Nanobody mutations against an AlpA family regulator

A phenylalanine near the end of a helix marks this site on the target, an AlpA family phage regulatory protein from Alteromonas. The binder is a 122-residue nanobody. All structures and outcomes here reflect a prediction model's view of the interface, not laboratory measurements.

Target sequence: MTHIPHLKILRKSEVAETLGISLSGVREKTVHGLLPPFISLGPKKIGYLSHEIQAVISALSVGQGDEEIRKLISELVGKRKQYSEAITQSLFRPVGAEL

Starting binder: QVQLQESGGGLVQPGGSLTLSCAASGYTDGILVTGWFRQAPGKENEGVAAISIITGKTTYADSVKGRFTISRDNAKDTVYLRMNSLKPEDTAIYYCASLSYDESIPRLTRYWGQGTQVTVSS

Co-folded model of the target and the binder:
Amino acid sequence: MTHIPHLKILRKSEVAETLGISLSGVREKTVHGLLPPFISLGPKKIGYLSHEIQAVISALSVGQGDEEIRKLISELVGKRKQYSEAITQSLFRPVGAEL
Amino acid sequence: QVQLQESGGGLVQPGGSLTLSCAASGYTDGILVTGWFRQAPGKENEGVAAISIITGKTTYADSVKGRFTISRDNAKDTVYLRMNSLKPEDTAIYYCASLSYDESIPRLTRYWGQGTQVTVSS
Repeated sequence: MTHIPHLKILRKSEVAETLGISLSGVREKTVHGLLPPFISLGPKKIGYLSHEIQAVISALSVGQGDEEIRKLISELVGKRKQYSEAITQSLFRPVGAEL
Repeated sequence: QVQLQESGGGLVQPGGSLTLSCAASGYTDGILVTGWFRQAPGKENEGVAAISIITGKTTYADSVKGRFTISRDNAKDTVYLRMNSLKPEDTAIYYCASLSYDESIPRLTRYWGQGTQVTVSS
């Protein structure tokens, strides 16, 4: 059974508020691999996966440094293909497939 | 809430082409995947094609692979289904559907359009 995390999309401003940093700080961390890569929602419109942001927050709360954070992000990104396939299957499943 | 509106259906001869559009409105930032379904008379709803926003990956039913193309226009929150080499068995009501998280709903929610008729007949 493939576990699908809560795939809520956060806007850049929501991420900034959650982390307590500026919008430019969110961009800076993203570029340096300290936040998960964003998803393009449209021209000049980006989003972040909420569960990936929460994983980074959890790592920071226990004092993990930059290298641990980059490793975590690599693992999260590696799972995106699984999430994409699972959500597509959930779209096509008959009623009652939401577990 | 997300609202989906299909357009582009109609009557076409075998071998012809049509492009269906699915315009999304409302809270579209939470849409994770959009796809097309079809229902022929007396048959169950069948998934046709889908496109994921997470990776951009497209998926097709075997019966339409190579003939249908799904694409997304980010500028307009619109998903298209380009249908080529149409056959009588493609005759159906085509529905757009999406899965999204809504700010007021704690669960992944499925939204449906009203449907658009495609008829392939000589």

Numbering runs sequentially along each chain, without an antibody scheme. That phenylalanine is target F92, which shares a helical face with S84, I87, T88 and L91. The site also takes in a loop around L7 and a strand around L41. Each round tests a mutation on the incumbent, the best design so far.

Round 1. Is the G35Y variant, mutated in CDR1, a tighter or a looser binder than the incumbent?

Result: Much looser, by prediction. Binder G35 only grazes target L91, and with tyrosine there the model cannot place the nanobody reliably. The ring probably has no room.

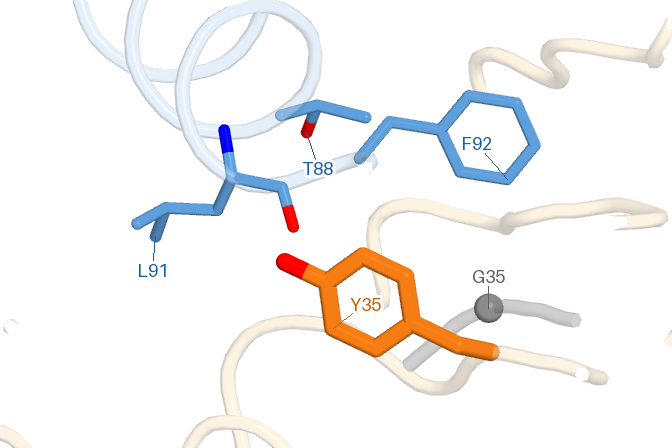
G35Y near target T88, L91 and F92, with the old side chain gray, the new one orange and target residues blue. Only one of the repeated predictions is pictured each time, with dashes for its possible hydrogen bonds; some don't hold up in repeat predictions, and the text doesn't count them.

Round 2. Does L32I, in CDR1, hurt or help predicted binding?

Result: It hurts badly. Binder L32 nestles against target L7, I9 and I87, whereas isoleucine yields no dependable complex. Both are equally large and greasy, so branching next to the backbone may be the trouble.

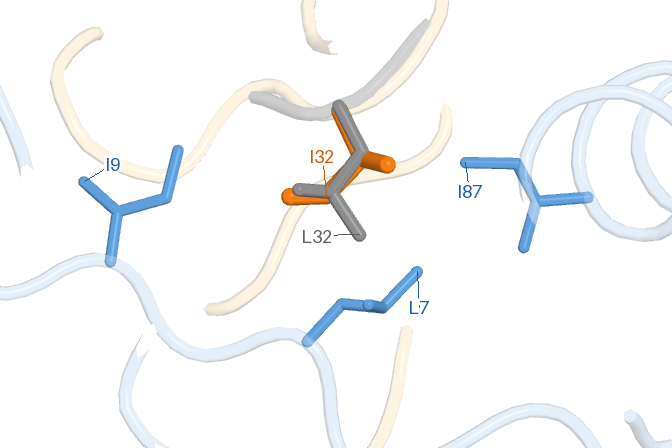
L32I with target L7, I9 and I87.

Round 3. Does L32W, at the same position, make the association less stable?

Result: Yes, far less stable in the model, with no clear binding arrangement. Tryptophan's rigid rings are probably too bulky for the space leucine fills among target L7, I9 and I87.

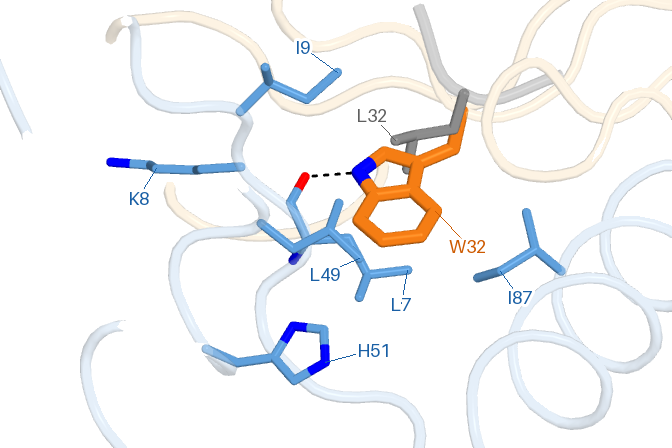
L32W with target L7, K8, I9 and I87.

Round 4. Is predicted binding tighter or looser with G30N in CDR1?

Result: Tighter. The glycine has no lasting contact, while asparagine rests against target I9 and hydrogen bonds to its backbone. A short amide seems well suited to reaching that exposed main chain. G30N joins the incumbent.

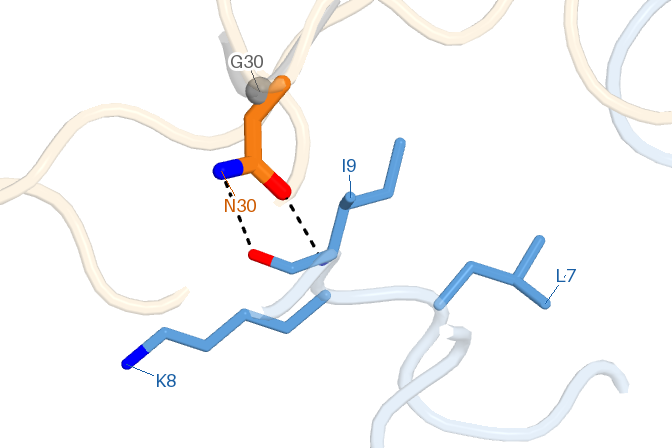
G30N with target L7, K8 and I9.

Round 5. Does R107L, in CDR3, hurt or help?

Result: It hurts predicted binding. The arginine merely brushes the target's last residue, L99, and leucine finds no regular partner. So small a change in contacts does not explain the loss.

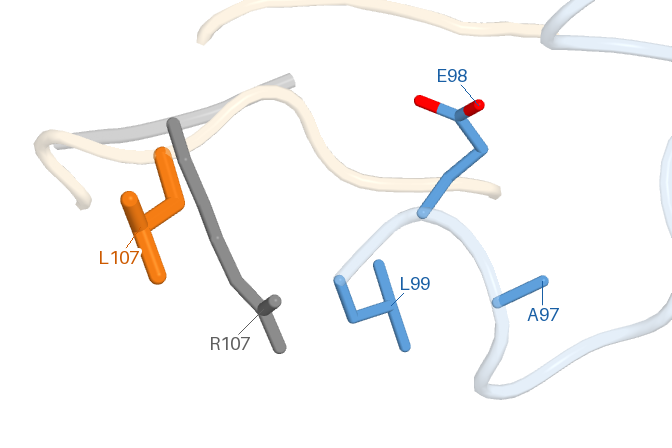
R107L near target A97, E98 and L99.

Round 6. Does A50V, in CDR2, destabilize the complex?

Result: Yes, the predicted loss is large. Alanine touches target F92, and valine touches both T88 and F92. Elsewhere, binder E103 gains a salt bridge to target K8, but binder L32, I53 and K57 lose their packing on target I87, L41 and E85, respectively. The extra bulk may shift the whole nanobody.

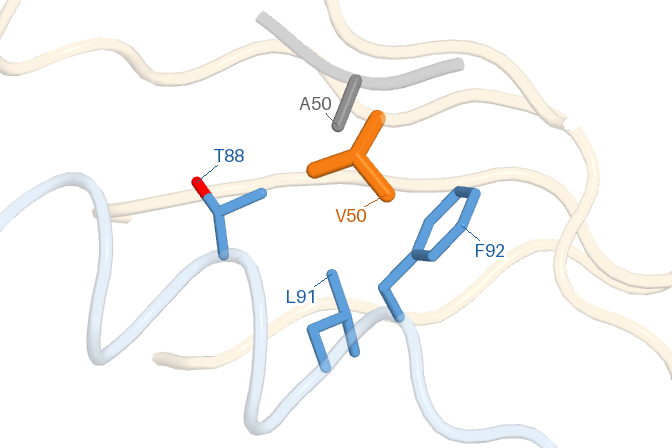
A50V with target T88, L91 and F92.

Round 7. Does the CDR2 variant S52I bind more tightly or more loosely?

Result: Far more loosely, the model suggests. Binder S52 lies against target S84 and hydrogen bonds to it, while the mutant has no convincing placement. Isoleucine lacks the hydroxyl and adds bulk, and either could be responsible.

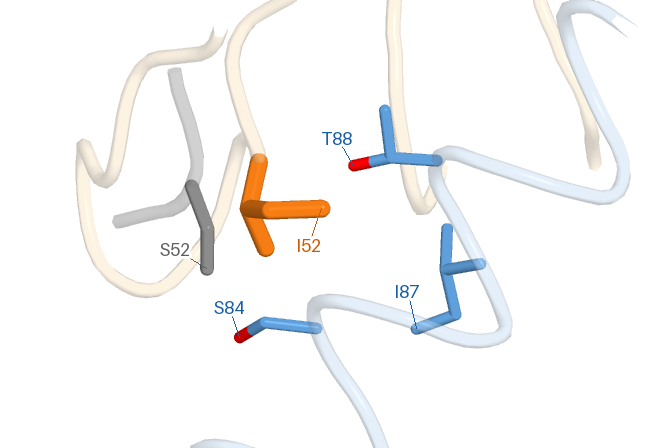
S52I with target S84, I87 and T88.

Round 8. Does N30K, in CDR1, hurt or help predicted binding?

Result: It hurts. Lysine loses asparagine's packing and backbone hydrogen bond at target I9, and is probably too long and mobile to replace them. Binder N45 picks up target V95, but binder R110 loses its bond to the backbone of target S90.

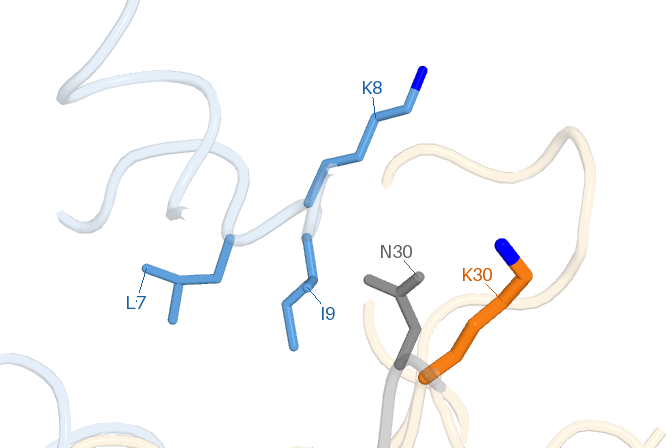
N30K with target L7, K8 and I9.

Round 9. Does I54M, in CDR2, make the association less stable?

Result: Yes, computed stability falls. Isoleucine touches target L7 and R80, whereas methionine keeps only L7. Binder I53 and T55 also lose packing on target L41 and R80, although binder K57 forms a salt bridge with target E85. The stiffer isoleucine may brace this loop better.

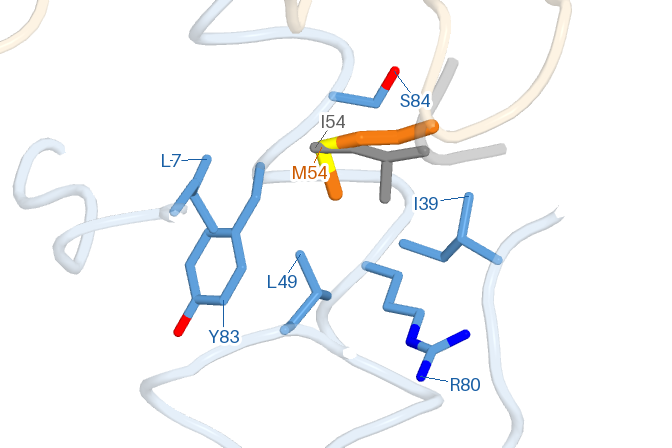
I54M with target L7, I39, R80 and S84.

Round 10. Is the CDR1 variant L32M a tighter or a looser binder?

Result: Neither, as predicted affinity is about the same. Methionine keeps target L7 and I9 and trades I87 for K8. Binder E103 and L108 gain contacts with that target loop, while binder Y101 lets go of L7. A flexible chain apparently fits where isoleucine and tryptophan do not. The incumbent keeps leucine.

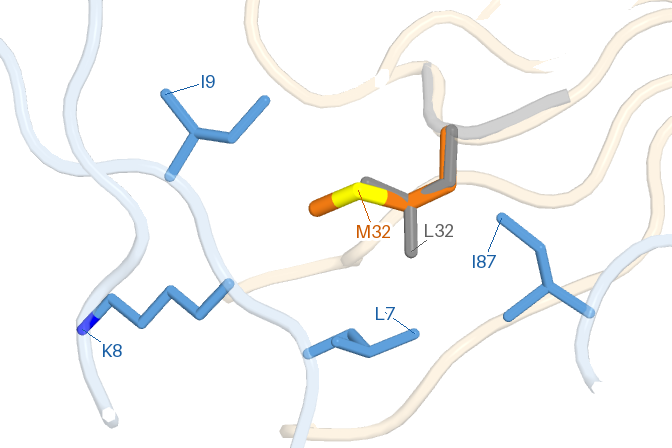
L32M with target L7, K8, I9 and I87.

Round 11. Does L108E, in CDR3, hurt or help?

Result: It helps predicted binding. Leucine leans on target I87, whereas glutamate lies against target H6 and hydrogen bonds to it and to the backbone of L7. These polar links plausibly outweigh the lost greasy contact. Elsewhere, binder L32 releases target I87, and binder I54 moves from target L7 to I39 and I87. L108E is carried forward.

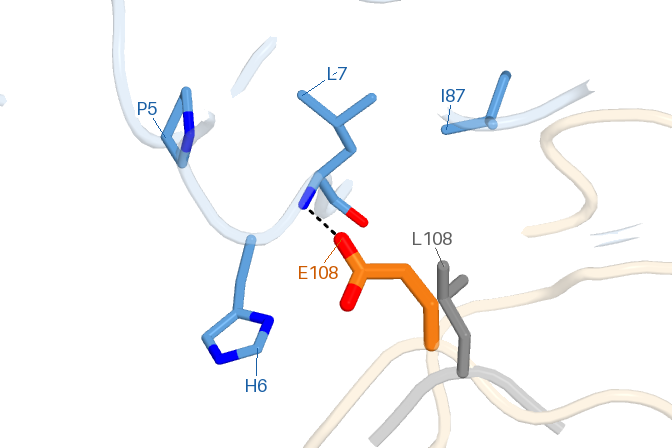
L108E with target P5, H6, L7 and I87.

Round 12. Does G35S, in CDR1, destabilize the complex?

Result: Yes, severely, in the model. Glycine's faint contact with target L91 gives way to an unresolved binding arrangement. Even a small side chain may crowd this spot or disturb the nanobody's own backbone.

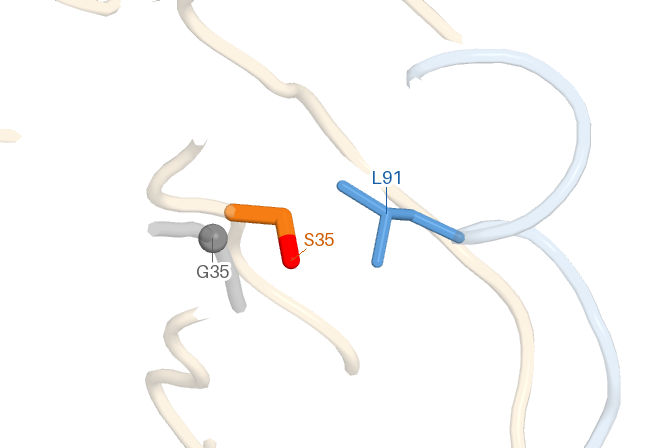
G35S beside target L91.

Round 13. Is binding tighter or looser with S98V, at the base of CDR3?

Result: Predicted to be looser. Serine and valine both only skim target L91, and binder N45 loses target V95. The local contacts offer no clear reason for the drop.

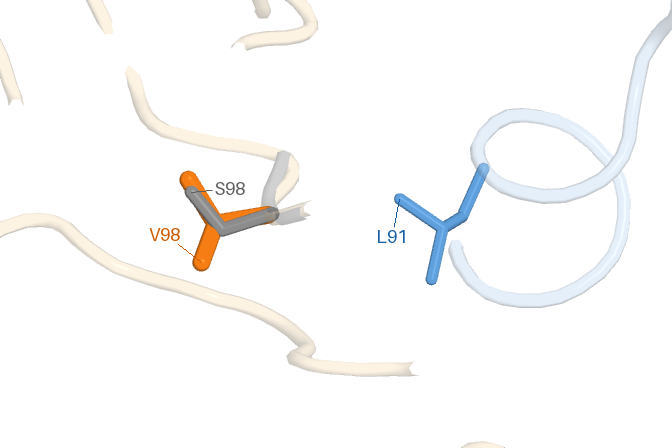
S98V beside target L91.

Round 14. Does G35L, in CDR1, hurt or help predicted binding?

Result: It hurts greatly. Leucine might seem a natural partner for target L91, which glycine hardly reaches, but no reliable complex emerges. With tyrosine and serine faring likewise, the position appears to need glycine.

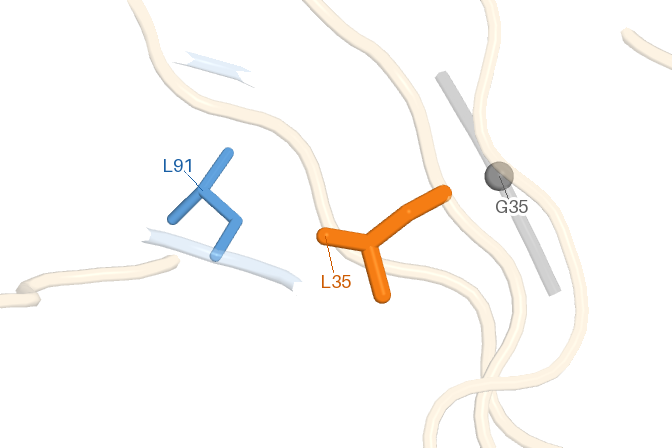
G35L beside target L91.

Round 15. Does L99M, in CDR3, make the association less stable?

Result: No, it is predicted to become more stable. In the incumbent, binder L99 touches only target I87, while methionine spans I87, S90 and L91. Its longer, pliable chain probably follows the helix surface better. Binder L32 also regains target I87, though binder T59 leaves target T88 and binder I54 shifts to target S84. L99M is kept.

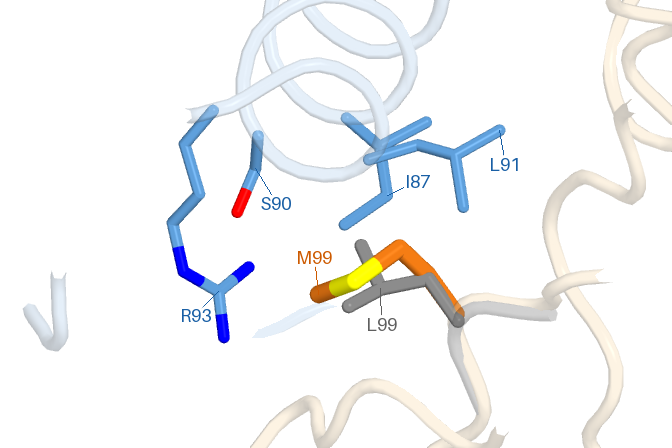
L99M with target I87, S90 and L91.

Round 16. Is the CDR2 variant I53P a tighter or a looser binder?

Result: Much looser, by prediction. Binder I53 sits against target L41, and proline leaves the model unsure where the nanobody binds. Proline has less reach and restricts the backbone, so it may distort the loop.

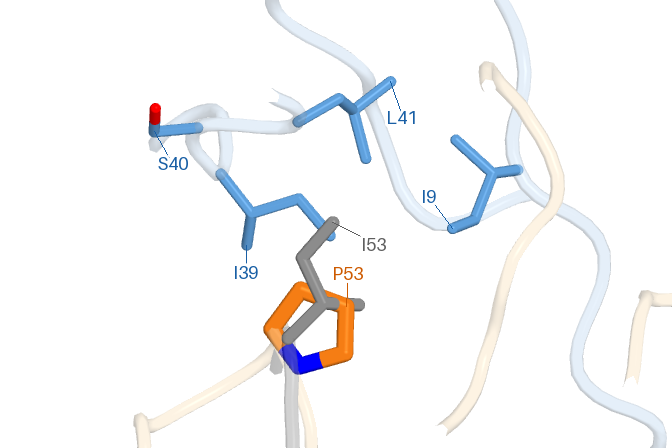
I53P with target I39, S40 and L41.

Round 17. Does T55R, in CDR2, hurt or help?

Result: It hurts predicted binding. Threonine touches and hydrogen bonds to target S84, while arginine holds on to nothing consistently. Its length, and its charge near target R80 and K81, may both be unwelcome. Binder D29, N30 and Y101 also lose packing on target R11, I9 and L7, respectively.

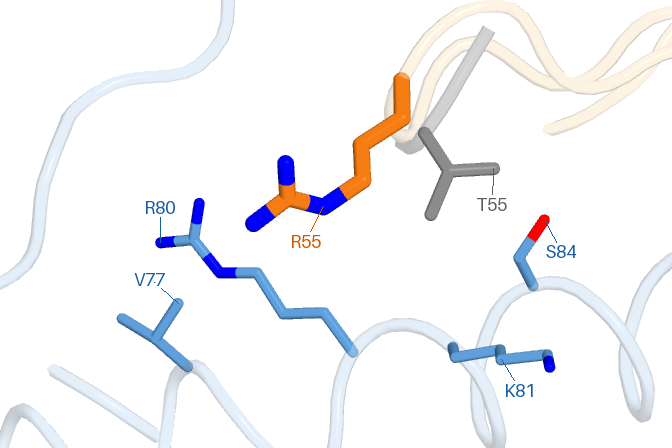
T55R with target R80, K81 and S84.

The best design overall carries G30N, L108E and L99M. It is predicted to bind far better than the start, with a confidently modelled interface.

Final binder: QVQLQESGGGLVQPGGSLTLSCAASGYTDNILVTGWFRQAPGKENEGVAAISIITGKTTYADSVKGRFTISRDNAKDTVYLRMNSLKPEDTAIYYCASMSYDESIPRETRYWGQGTQVTVSS

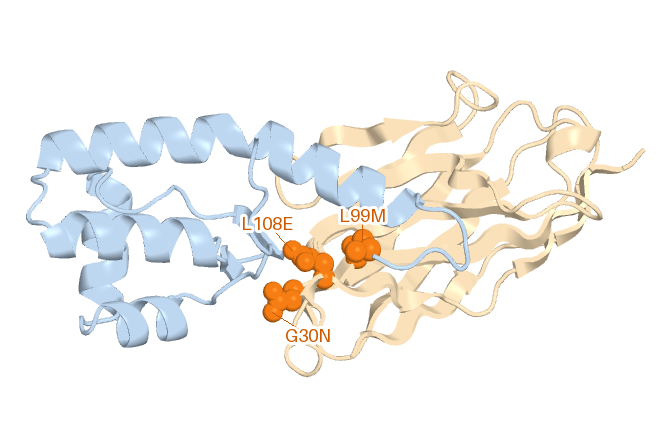
The final complex, with the target pale blue, the binder pale orange and the side chains that differ from the start as orange spheres.

The predictions favor a closely fitted hydrophobic center. Binder V33, F37, A50 and M99 cover target I87, L91 and F92, with a small residue preferred at 50 and methionine at 99. Binder position 32, against target L7 and I9, takes leucine or methionine. Isoleucine is the preferred residue tested at both 53, against target L41, and 54.

Around that center, the models favor polar side chains of the right reach: binder N30 for the backbone of target I9, E108 for target H6 and the L7 backbone, and the small hydroxyls of S52 and T55 for target S84. Binder D29 pairs with target R11 and K45, E103 with target K8, and R110 bonds to the target backbone around L91, though none of those three is tested by mutation.

In the binder, the predictions argue against replacing G35, adding bulk at 50 or 52, and using isoleucine or tryptophan at 32, proline at 53, or long positive side chains at 30 and 55. They also favor keeping S98 and R107, although neither does much touching of the target.